Scientist: A binder at this site has to cover exposed hydrophobic side chains while accommodating the charged and polar groups around them. The target is a peptidase S49 domain-containing protein from Dysgonomonas.

Its sequence is: MNPYTQLVSILSSPSARFYCNEAEIVSALVSVMKFIDVAHVTEEQFPSYKTQVASIFGVVNPITQEKEIHVTTDYASQEVTPGSLAYYPIMGMILSDSRWWFSSKQFVKDLQAAEANPMVNAHFLHIKSGGGEAWYMDRVAETLQSLKKPIYSFVEKVAASAAYYIGVHGATIKASTQNDLIGSIGTLIDSLNFMPYFEKLGIERIREVATKSDLKNKKYEDLYNGKPEQFIREELDPLQQQFEAAVRAARPQLNDLPDDDPVFRGESYYASPPAIDNKLIDGLTTFEEALYEADTMGKEWAQLQRNRKSLMSYI

The starting minibinder, 69 residues long, is: SEELFKEFRKLLEELEELEEILIKMINEFRKKGYENVDPEEWEEFQSYWERFMKIFFEMLEIIDEIEKE

Structure prediction before any mutation:
Amino acid sequence: MNPYTQLVSILSSPSARFYCNEAEIVSALVSVMKFIDVAHVTEEQFPSYKTQVASIFGVVNPITQEKEIHVTTDYASQEVTPGSLAYYPIMGMILSDSRWWFSSKQFVKDLQAAEANPMVNAHFLHIKSGGGEAWYMDRVAETLQSLKKPIYSFVEKVAASAAYYIGVHGATIKASTQNDLIGSIGTLIDSLNFMPYFEKLGIERIREVATKSDLKNKKYEDLYNGKPEQFIREELDPLQQQFEAAVRAARPQLNDLPDDDPVFRGESYYASPPAIDNKLIDGLTTFEEALYEADTMGKEWAQLQRNRKSLMSYI
Amino acid sequence: SEELFKEFRKLLEELEELEEILIKMINEFRKKGYENVDPEEWEEFQSYWERFMKIFFEMLEIIDEIEKE
């Protein structure tokens, strides 16, 4: 399997569920073809996400060294500088399990490794994503909620749907510019969810691409025939409820909003003023200032652990 | 083969043009609500989407041909 075949296979699967904007799916399909054209690569030469992270880290690491802030993408290594930030680029399409795309399953493993690593003080999330696959996001949220080390979320350009689902777990979440796009909470986009609207208007070509699999379940068949009510109630509404519950648990500031607020109905917001005004994020910052804030947050956490340990030994 | 990559690049240019059109239409539909999109707007969207997917699968066929060589 290769990166474009994997994406097409998932998008055409009748069982696939997405927390993402429909425009992001279109962009993801084109971005794969752009990469193949620029790189003149075959399947075997296409870089893994780990390799792509190494390239991003190569750009970031000189900046952090100039500021005497230590970051690592080697989450389990004790060969790193004490007090390091675990650095997690969350870029592009989010999939549950992938070699070439951001992998939610691998992210959980990396979070657990960094959490257990005595050299790491904090988790730094660098988010530039419109979302992706809904599958496994409950395990991601559970893991993020279990962490004792602080989490800092920095948004560059976009944190929407599944990406906001992750980023909201930051003790701080800040965006890079006033025009960054934030939220899309409760926009539940299934690859099949396009089909009822397109089917009503005679858009059968899209159905052929998305539904090459044989469907045997009545609610999926009803969805394709423009009768989506059972599918919405049984498949989409539970995922929506899970998303809302996780967001409210991670960010109590949002609990004052009514259940029917546009925030929870899939609305997207520019970072400033509307995302700040709705308490979806804590403010604007720069990447360098976010690193300083995260480094400070991690040092304060580490000092609290030393103080607690000292007190326990005295008692 | 250079000829296959040259064809691939030509198709990619068309795909990028269709991407821009489709994203603009999706954003407009989301802004006004999918229920408020009239049949002529959906028919126009269908035309662009069909062409986009046709080109995308043609590009996948070219990749398969490159891998055989």

Colleague: Every structure and outcome here is computed, and none is measured. Changes are always in the binder, and each mutant is compared with its parent, the best design so far.

Scientist: Take E19D, F45L and E67M. Binder Glu19 touches target Val26 and Val30 and hydrogen-bonds to Ser27, Phe45 has no steady partner, and Glu67 sits near target Glu43. Could these changes weaken the interaction?

Colleague: Yes, they are predicted to weaken it greatly, and no reliable pose emerges. The shorter aspartate may fall short of Ser27, though that change isn't isolated.

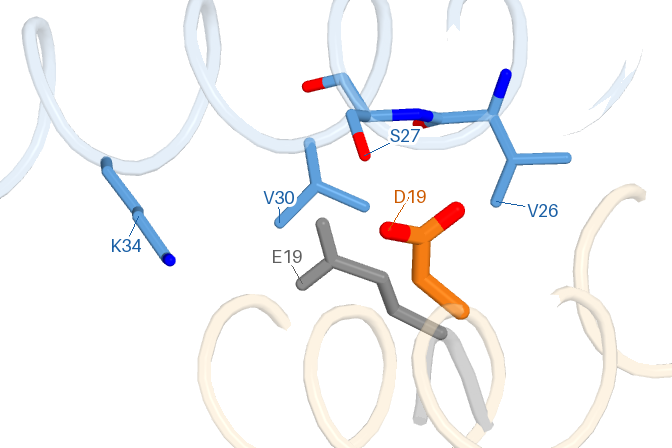
E19D on the parent's pose, with the old side chain gray, the new one orange, and target Val26, Ser27 and Val30 blue. Dashes in these pictures mark polar contacts in a single prediction; the description keeps to bonds found in a majority of the models.

Scientist: Could F5W, F45Y and W49R cost the binder some grip? Phe5, in the first helix, touches target His40. In the second, Phe45 lacks a partner and Trp49 grazes target Val26.

Colleague: No, the predicted grip tightens, and this becomes the parent. Trp5 covers target Ile36 and His40, Tyr45 grazes Glu22, and Arg49 meets Ser191 and Leu192. The pose shifts, bringing binder Met53 and Phe57 against target Phe194 and Tyr197. The wider footprint probably outweighs binder Arg30's lost salt bridge to Glu22.

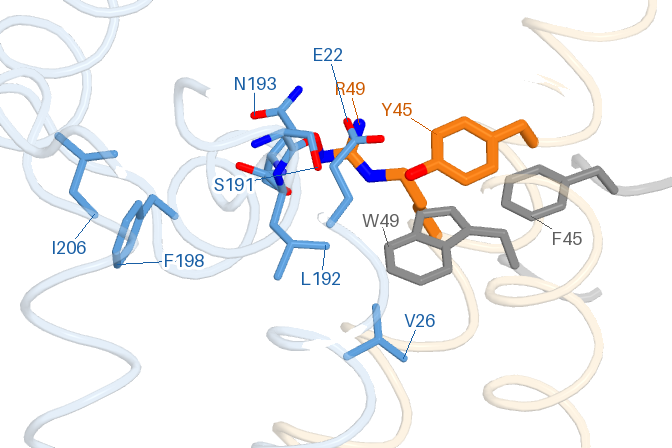
W49R and F45Y near target Glu22, Val26, Ser191 and Leu192.

Scientist: Are W5F, L12S and L22A predicted to bring stronger binding? Trp5 touches target Ile36 and His40, Leu12 lies against Met33, Lys34 and Asp37, and Leu22 meets Val26.

Colleague: No, predicted binding weakens sharply, with no dependable pose. Phe5 was compatible with the starting interface, so I suspect the loss of two leucines that cover the target helix.

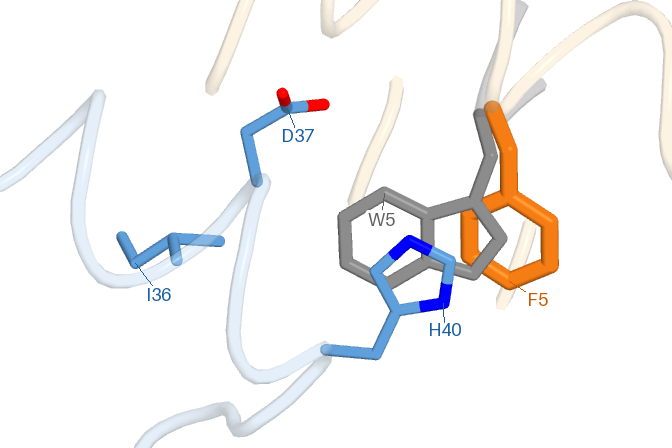
W5F on the parent's pose, near target Ile36, Asp37 and His40.

Scientist: Glu19 bonds to target Ser27, Glu50 has no steady contact, Phe56 touches target Val8, Leu29 and Met33, and Ile63 meets Tyr4, Met33 and Ile36. True or false: E19L, E50L, F56M and I63T strengthen predicted binding.

Colleague: False; modelled binding gets far weaker, and placement is uncertain. Removing a hydrogen bond while thinning the hydrophobic cover around Met33 could explain it.

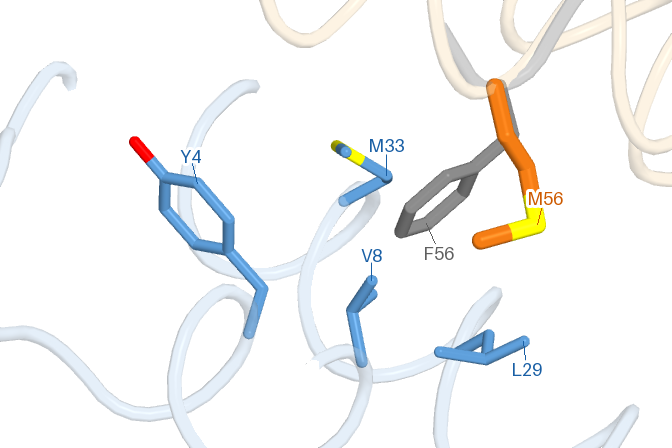
F56M on the parent's pose, near target Tyr4, Val8, Leu29 and Met33.

Scientist: Could W5E, R9K, W42V and Y45T weaken the interaction? Trp5 covers target Ile36 and His40, Arg9 bonds to Asp37 and His40, Trp42 now lacks a partner, and Tyr45 grazes Glu22.

Colleague: Yes, a large loss is expected, with no clear pose. Glutamate at position 5 removes an aromatic surface and may repel target Asp37.

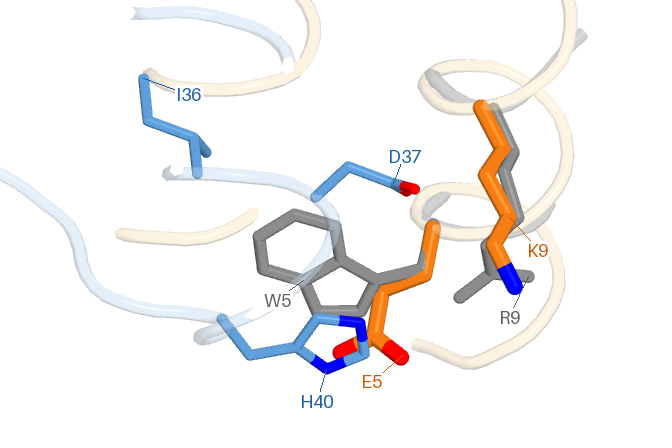
W5E and R9K on the parent's pose, near target Ile36, Asp37 and His40.

Scientist: Could E19D, P39A, R49Q and K54A cost some grip? Glu19 bonds to target Ser27 and Arg49 rests against Ser191 and Leu192, while Pro39 and Lys54 make no steady contact.

Colleague: Yes, the computed grip loosens greatly, and the binder can't be placed reliably. E19D recurs, adding to the suspicion that reach matters there, although losing Arg49 may contribute.

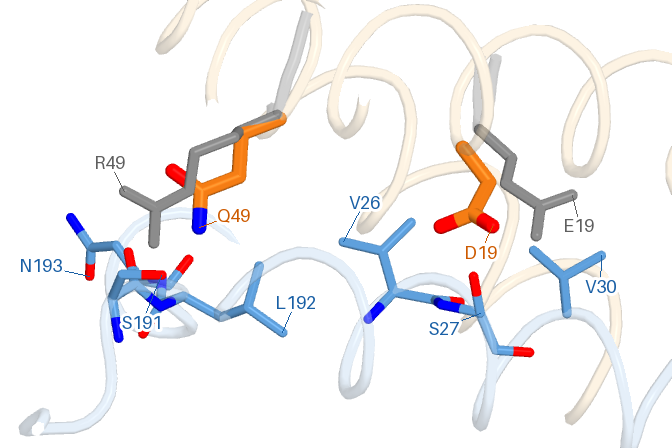
E19D and R49Q on the parent's pose, near target Ser27, Ser191 and Leu192.

Scientist: Do E19V, Y34R, P39L and I63S improve on the parent? Glu19 bonds to target Ser27, Tyr34 in the binder's loop grazes Glu22, Pro39 has no partner, and Ile63 touches target Tyr4, Met33 and Ile36.

Colleague: No, predicted binding is far weaker, without a trustworthy pose. Valine can't supply the hydrogen bond, and serine probably leaves hydrophobic surface uncovered.

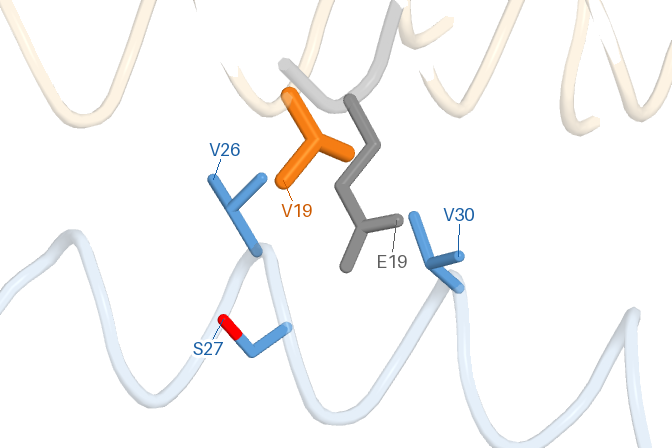
E19V near target Val26, Ser27 and Val30.

Scientist: Trp42 has no steady contact, Phe52 covers target Val26, Leu29 and Val30, and Phe56 covers Val8, Leu29 and Met33. True or false: W42H, F52V and F56W strengthen modelled binding.

Colleague: False; expected binding falls steeply, and no pose is convincing. Valine may underfill one hydrophobic patch while tryptophan crowds its neighbour.

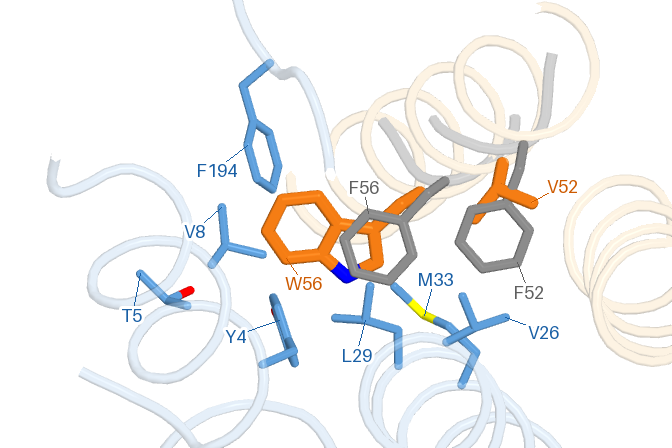
F56W and F52V on the parent's pose, near target Val8, Val26, Leu29 and Met33.

Scientist: Could R9H, I26W, Y45N and M53Y weaken the interaction? Arg9 forms a salt bridge with target Asp37, Ile26 touches Glu22 and Ala23, Tyr45 grazes Glu22, and Met53 meets Phe194.

Colleague: Unlikely; it is predicted to stay similar, so the parent stays. His9 hydrogen-bonds to target Asp37, Trp26 also reaches Val26, and Tyr53 bonds to Glu22 and touches Leu192. Asn45 has no partner, and binder Leu22, Ile23 and Arg30 lose contacts, so gains and losses may cancel.

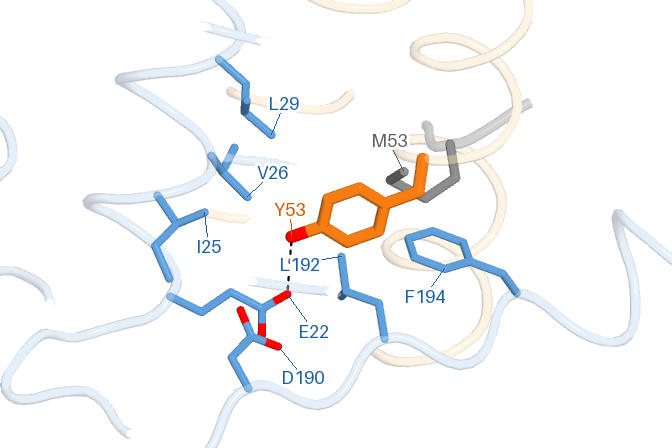
M53Y near target Glu22, Leu192 and Phe194.

Scientist: Could I26H, M53F and F57M cost some grip? Ile26 touches target Glu22 and Ala23, Met53 meets Phe194, and Phe57 lies against Phe194 and Tyr197.

Colleague: Yes, the modelled grip loosens. Phe53 reaches target Leu29 and Leu192, and binder Arg49 gains a salt bridge to Asp190, but His26 keeps only Ala23 and Met57 has no steady contact. Uncovering the target's two aromatic rings is a plausible cost.

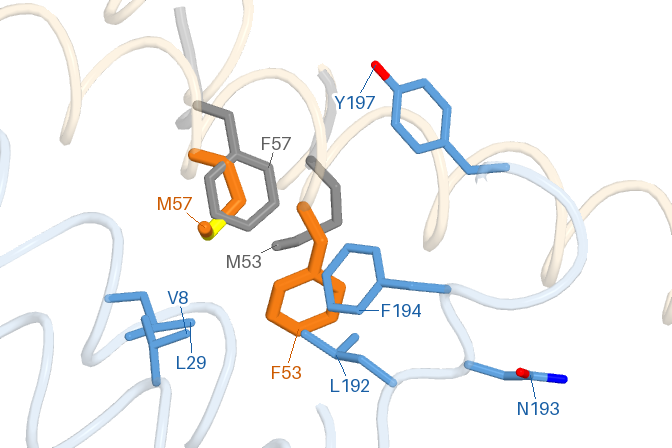
M53F and F57M near target Leu29, Leu192, Phe194 and Tyr197.

Scientist: Are R30L, Y34F, F56Y and L60F expected to bring stronger binding? Arg30 touches target Asn21 and bonds to Gly266's backbone, Tyr34 grazes Glu22, and Phe56 and Leu60 share Met33, with Leu60 also touching Tyr4.

Colleague: No, computed binding weakens greatly, leaving the pose unresolved. Leu30 can't make that hydrogen bond, and an added hydroxyl and a larger side chain may fit poorly around Met33.

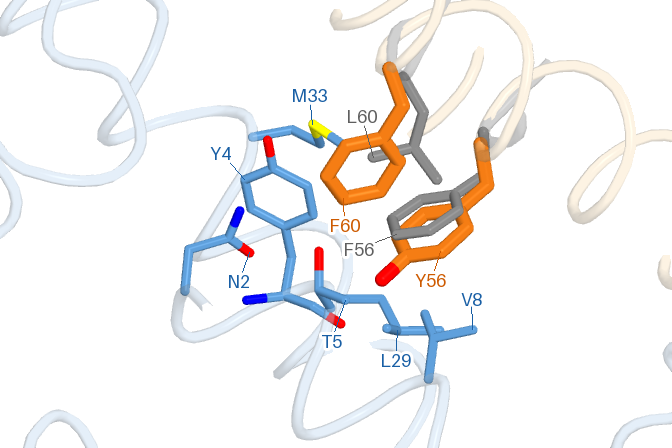
F56Y and L60F on the parent's pose, near target Tyr4, Val8, Leu29 and Met33.

Scientist: Glu16 pairs with target Lys34, Arg49 touches Ser191 and Leu192, Phe52 covers Val26, Leu29 and Val30, and Glu67 meets Thr42 and Glu43. True or false: E16K, R49H, F52N and E67R strengthen computed binding.

Colleague: False; predicted binding gets much weaker, with no reliable placement. Lys16 probably turns attraction into repulsion, and polar asparagine is a poor match for valines and leucine.

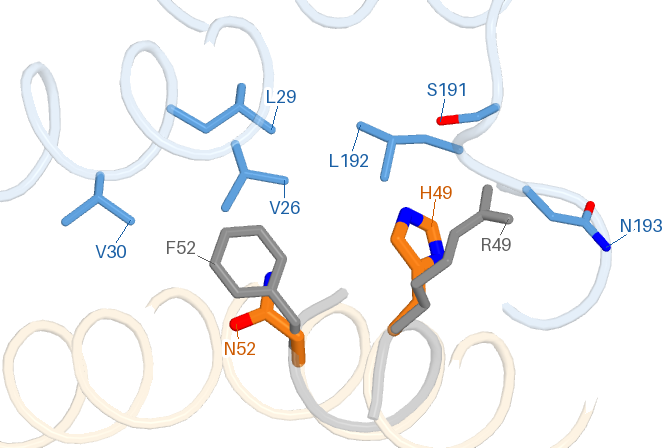
R49H and F52N on the parent's pose, near target Val26, Leu29, Val30 and Leu192.

Scientist: Could W5S, I23D, F52R and F56I weaken the interaction? Trp5 covers target Ile36 and His40, Ile23 touches Ala23, and both phenylalanines meet the patch around Leu29.

Colleague: Yes, severe weakening is expected, and the pose is uncertain. Burying new charges against nonpolar surface is probably costly, as is removing three aromatic side chains.

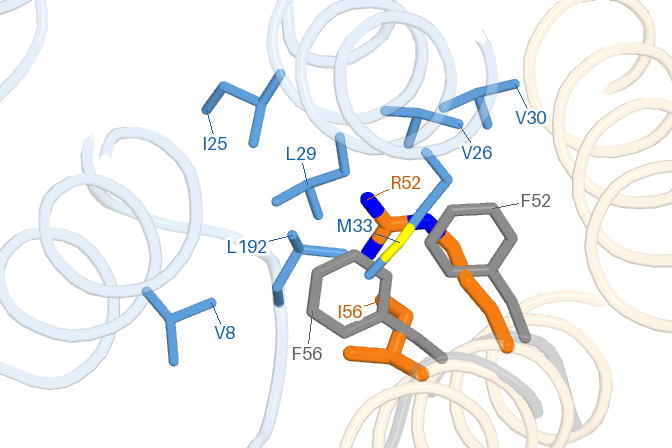
F56I and F52R on the parent's pose, near target Val26, Leu29, Val30 and Met33.

Scientist: Could N27D, R30S and K31R, late in the first helix, cost some grip? Only Arg30 has steady contacts, with target Asn21 and Gly266.

Colleague: No, the predicted grip tightens, making this the parent. Arg31 lies against target Tyr270 and hydrogen-bonds to it, Asp27 grazes that residue, and Ser30 brushes Asn21, Leu181 and Ser268. Elsewhere, binder Trp5 bonds to His40 and Phe56 reaches Phe194. Arginine may be better placed at 31 to engage the target's loops, but the three changes share the credit.

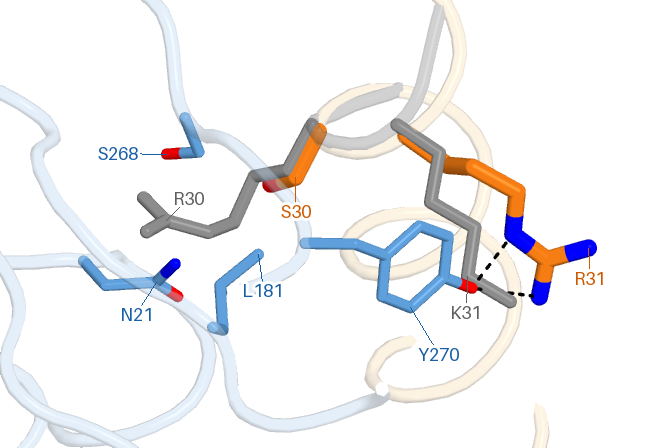
R30S and K31R, with the old binder laid onto the new pose, near target Asn21, Leu181, Ser268 and Tyr270.

Scientist: Are R9S, L15W and F56M predicted to bring stronger binding? Arg9 pairs with target Asp37, Leu15 touches Val30 and Met33, and Phe56 meets Val8, Leu29, Met33 and Phe194.

Colleague: No, modelled binding weakens greatly. Ser9 hydrogen-bonds to Asp37 without the salt bridge. Trp15 gains Leu29 as binder Phe52 loses it, and Met56 touches only target Tyr4 and Phe194. The central hydrophobic fit seems disrupted.

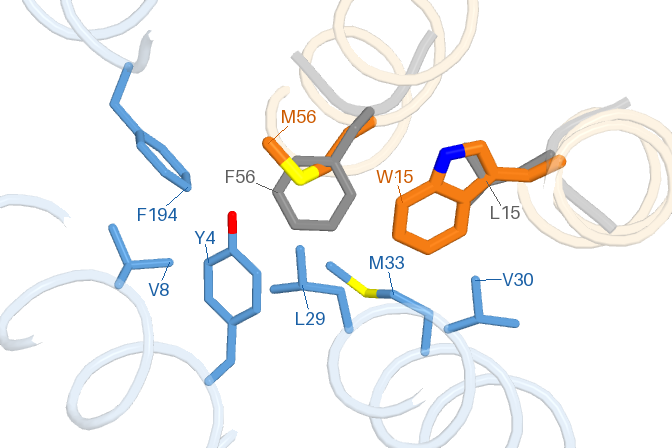
F56M and L15W near target Tyr4, Leu29, Met33 and Phe194.

Scientist: Glu19 bonds to target Ser27, Phe57 touches Asn193, Phe194 and Tyr197, and Asp64 grazes Leu201. True or false: E19V, F57M and D64I strengthen predicted binding.

Colleague: False; expected binding is far weaker, with no dependable pose. Every mutant replacing Glu19 fares this way, suggesting that its length and polar tip matter, though it never changes alone.

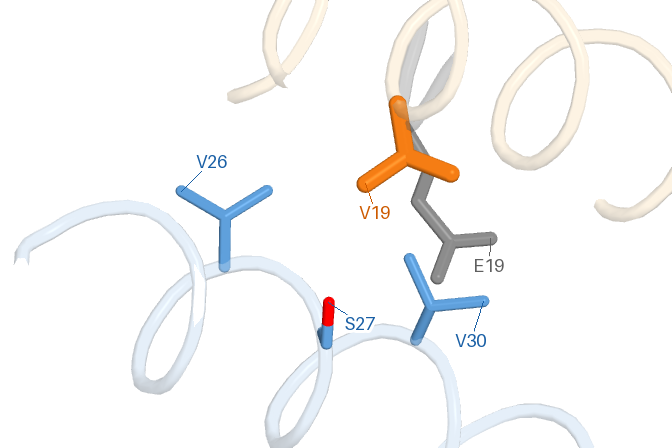
E19V beside target Val26, Ser27 and Val30.

Scientist: Could I23V, M53F, F57V and L60S weaken the interaction? Ile23 touches target Ala23, Met53 meets Leu192 and Phe194, Phe57 covers Asn193, Phe194 and Tyr197, and Leu60 touches Tyr4, Met33 and Tyr197.

Colleague: Unlikely; they are predicted to strengthen it, and all four are kept. Val23 retains Ala23, Phe53 spans target Leu29, Phe194 and Tyr197, Val57 meets Lys200 and Leu201, and Ser60 hydrogen-bonds to Tyr4. M53F also appears in a mutant predicted to be weaker, so context probably matters: here, smaller neighbours may let its ring take over Phe57's aromatic partners.

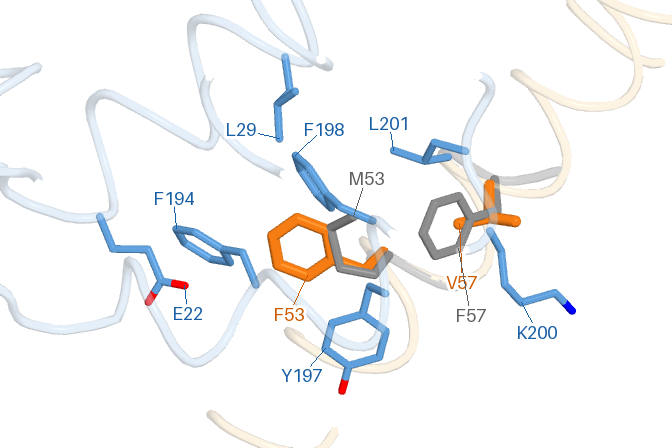
M53F and F57V near target Leu29, Phe194, Tyr197, Lys200 and Leu201.

Scientist: Which design is best overall?

Colleague: That mutant, with a confidently modelled interface and predicted binding far better than the start's. It carries F5W, I23V, N27D, R30S, K31R, F45Y, W49R, M53F, F57V and L60S.

Its sequence is: SEELWKEFRKLLEELEELEEILVKMIDEFSRKGYENVDPEEWEEYQSYRERFFKIFVEMSEIIDEIEKE

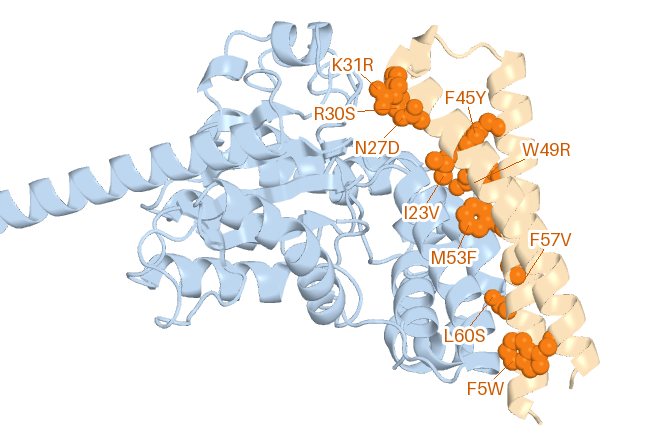
The final complex, with the target pale blue, the binder pale orange, and side chains that differ from the start as orange spheres.

Scientist: What does this target want from a binder?

Colleague: The predictions favor a hydrophobic centre, with binder Phe8, Leu12, Leu15, Leu22, Phe52, Phe56, Met59 and Ile63 covering the target helix from Val26 to Ile36. Aromatic side chains extend it, with Trp5 against target His40 and Phe53 against Phe194 and Tyr197.

Around that centre, they favor matched polar partners. Binder Arg9, Glu16 and Arg49 form salt bridges with target Asp37, Lys34 and Glu22, respectively. Binder Glu19 hydrogen-bonds to Ser27, Tyr45 to Glu22 and Ser60 to Tyr4, while Ser30 and Arg31 engage the target's loops at Asn21, Asn179 and Tyr270.

They disfavor replacing Glu19, Phe52 or Phe56, putting charge on the hydrophobic patch, and uncovering the target's aromatic pair. Because the changes come in groups, each of those cautions is an inference.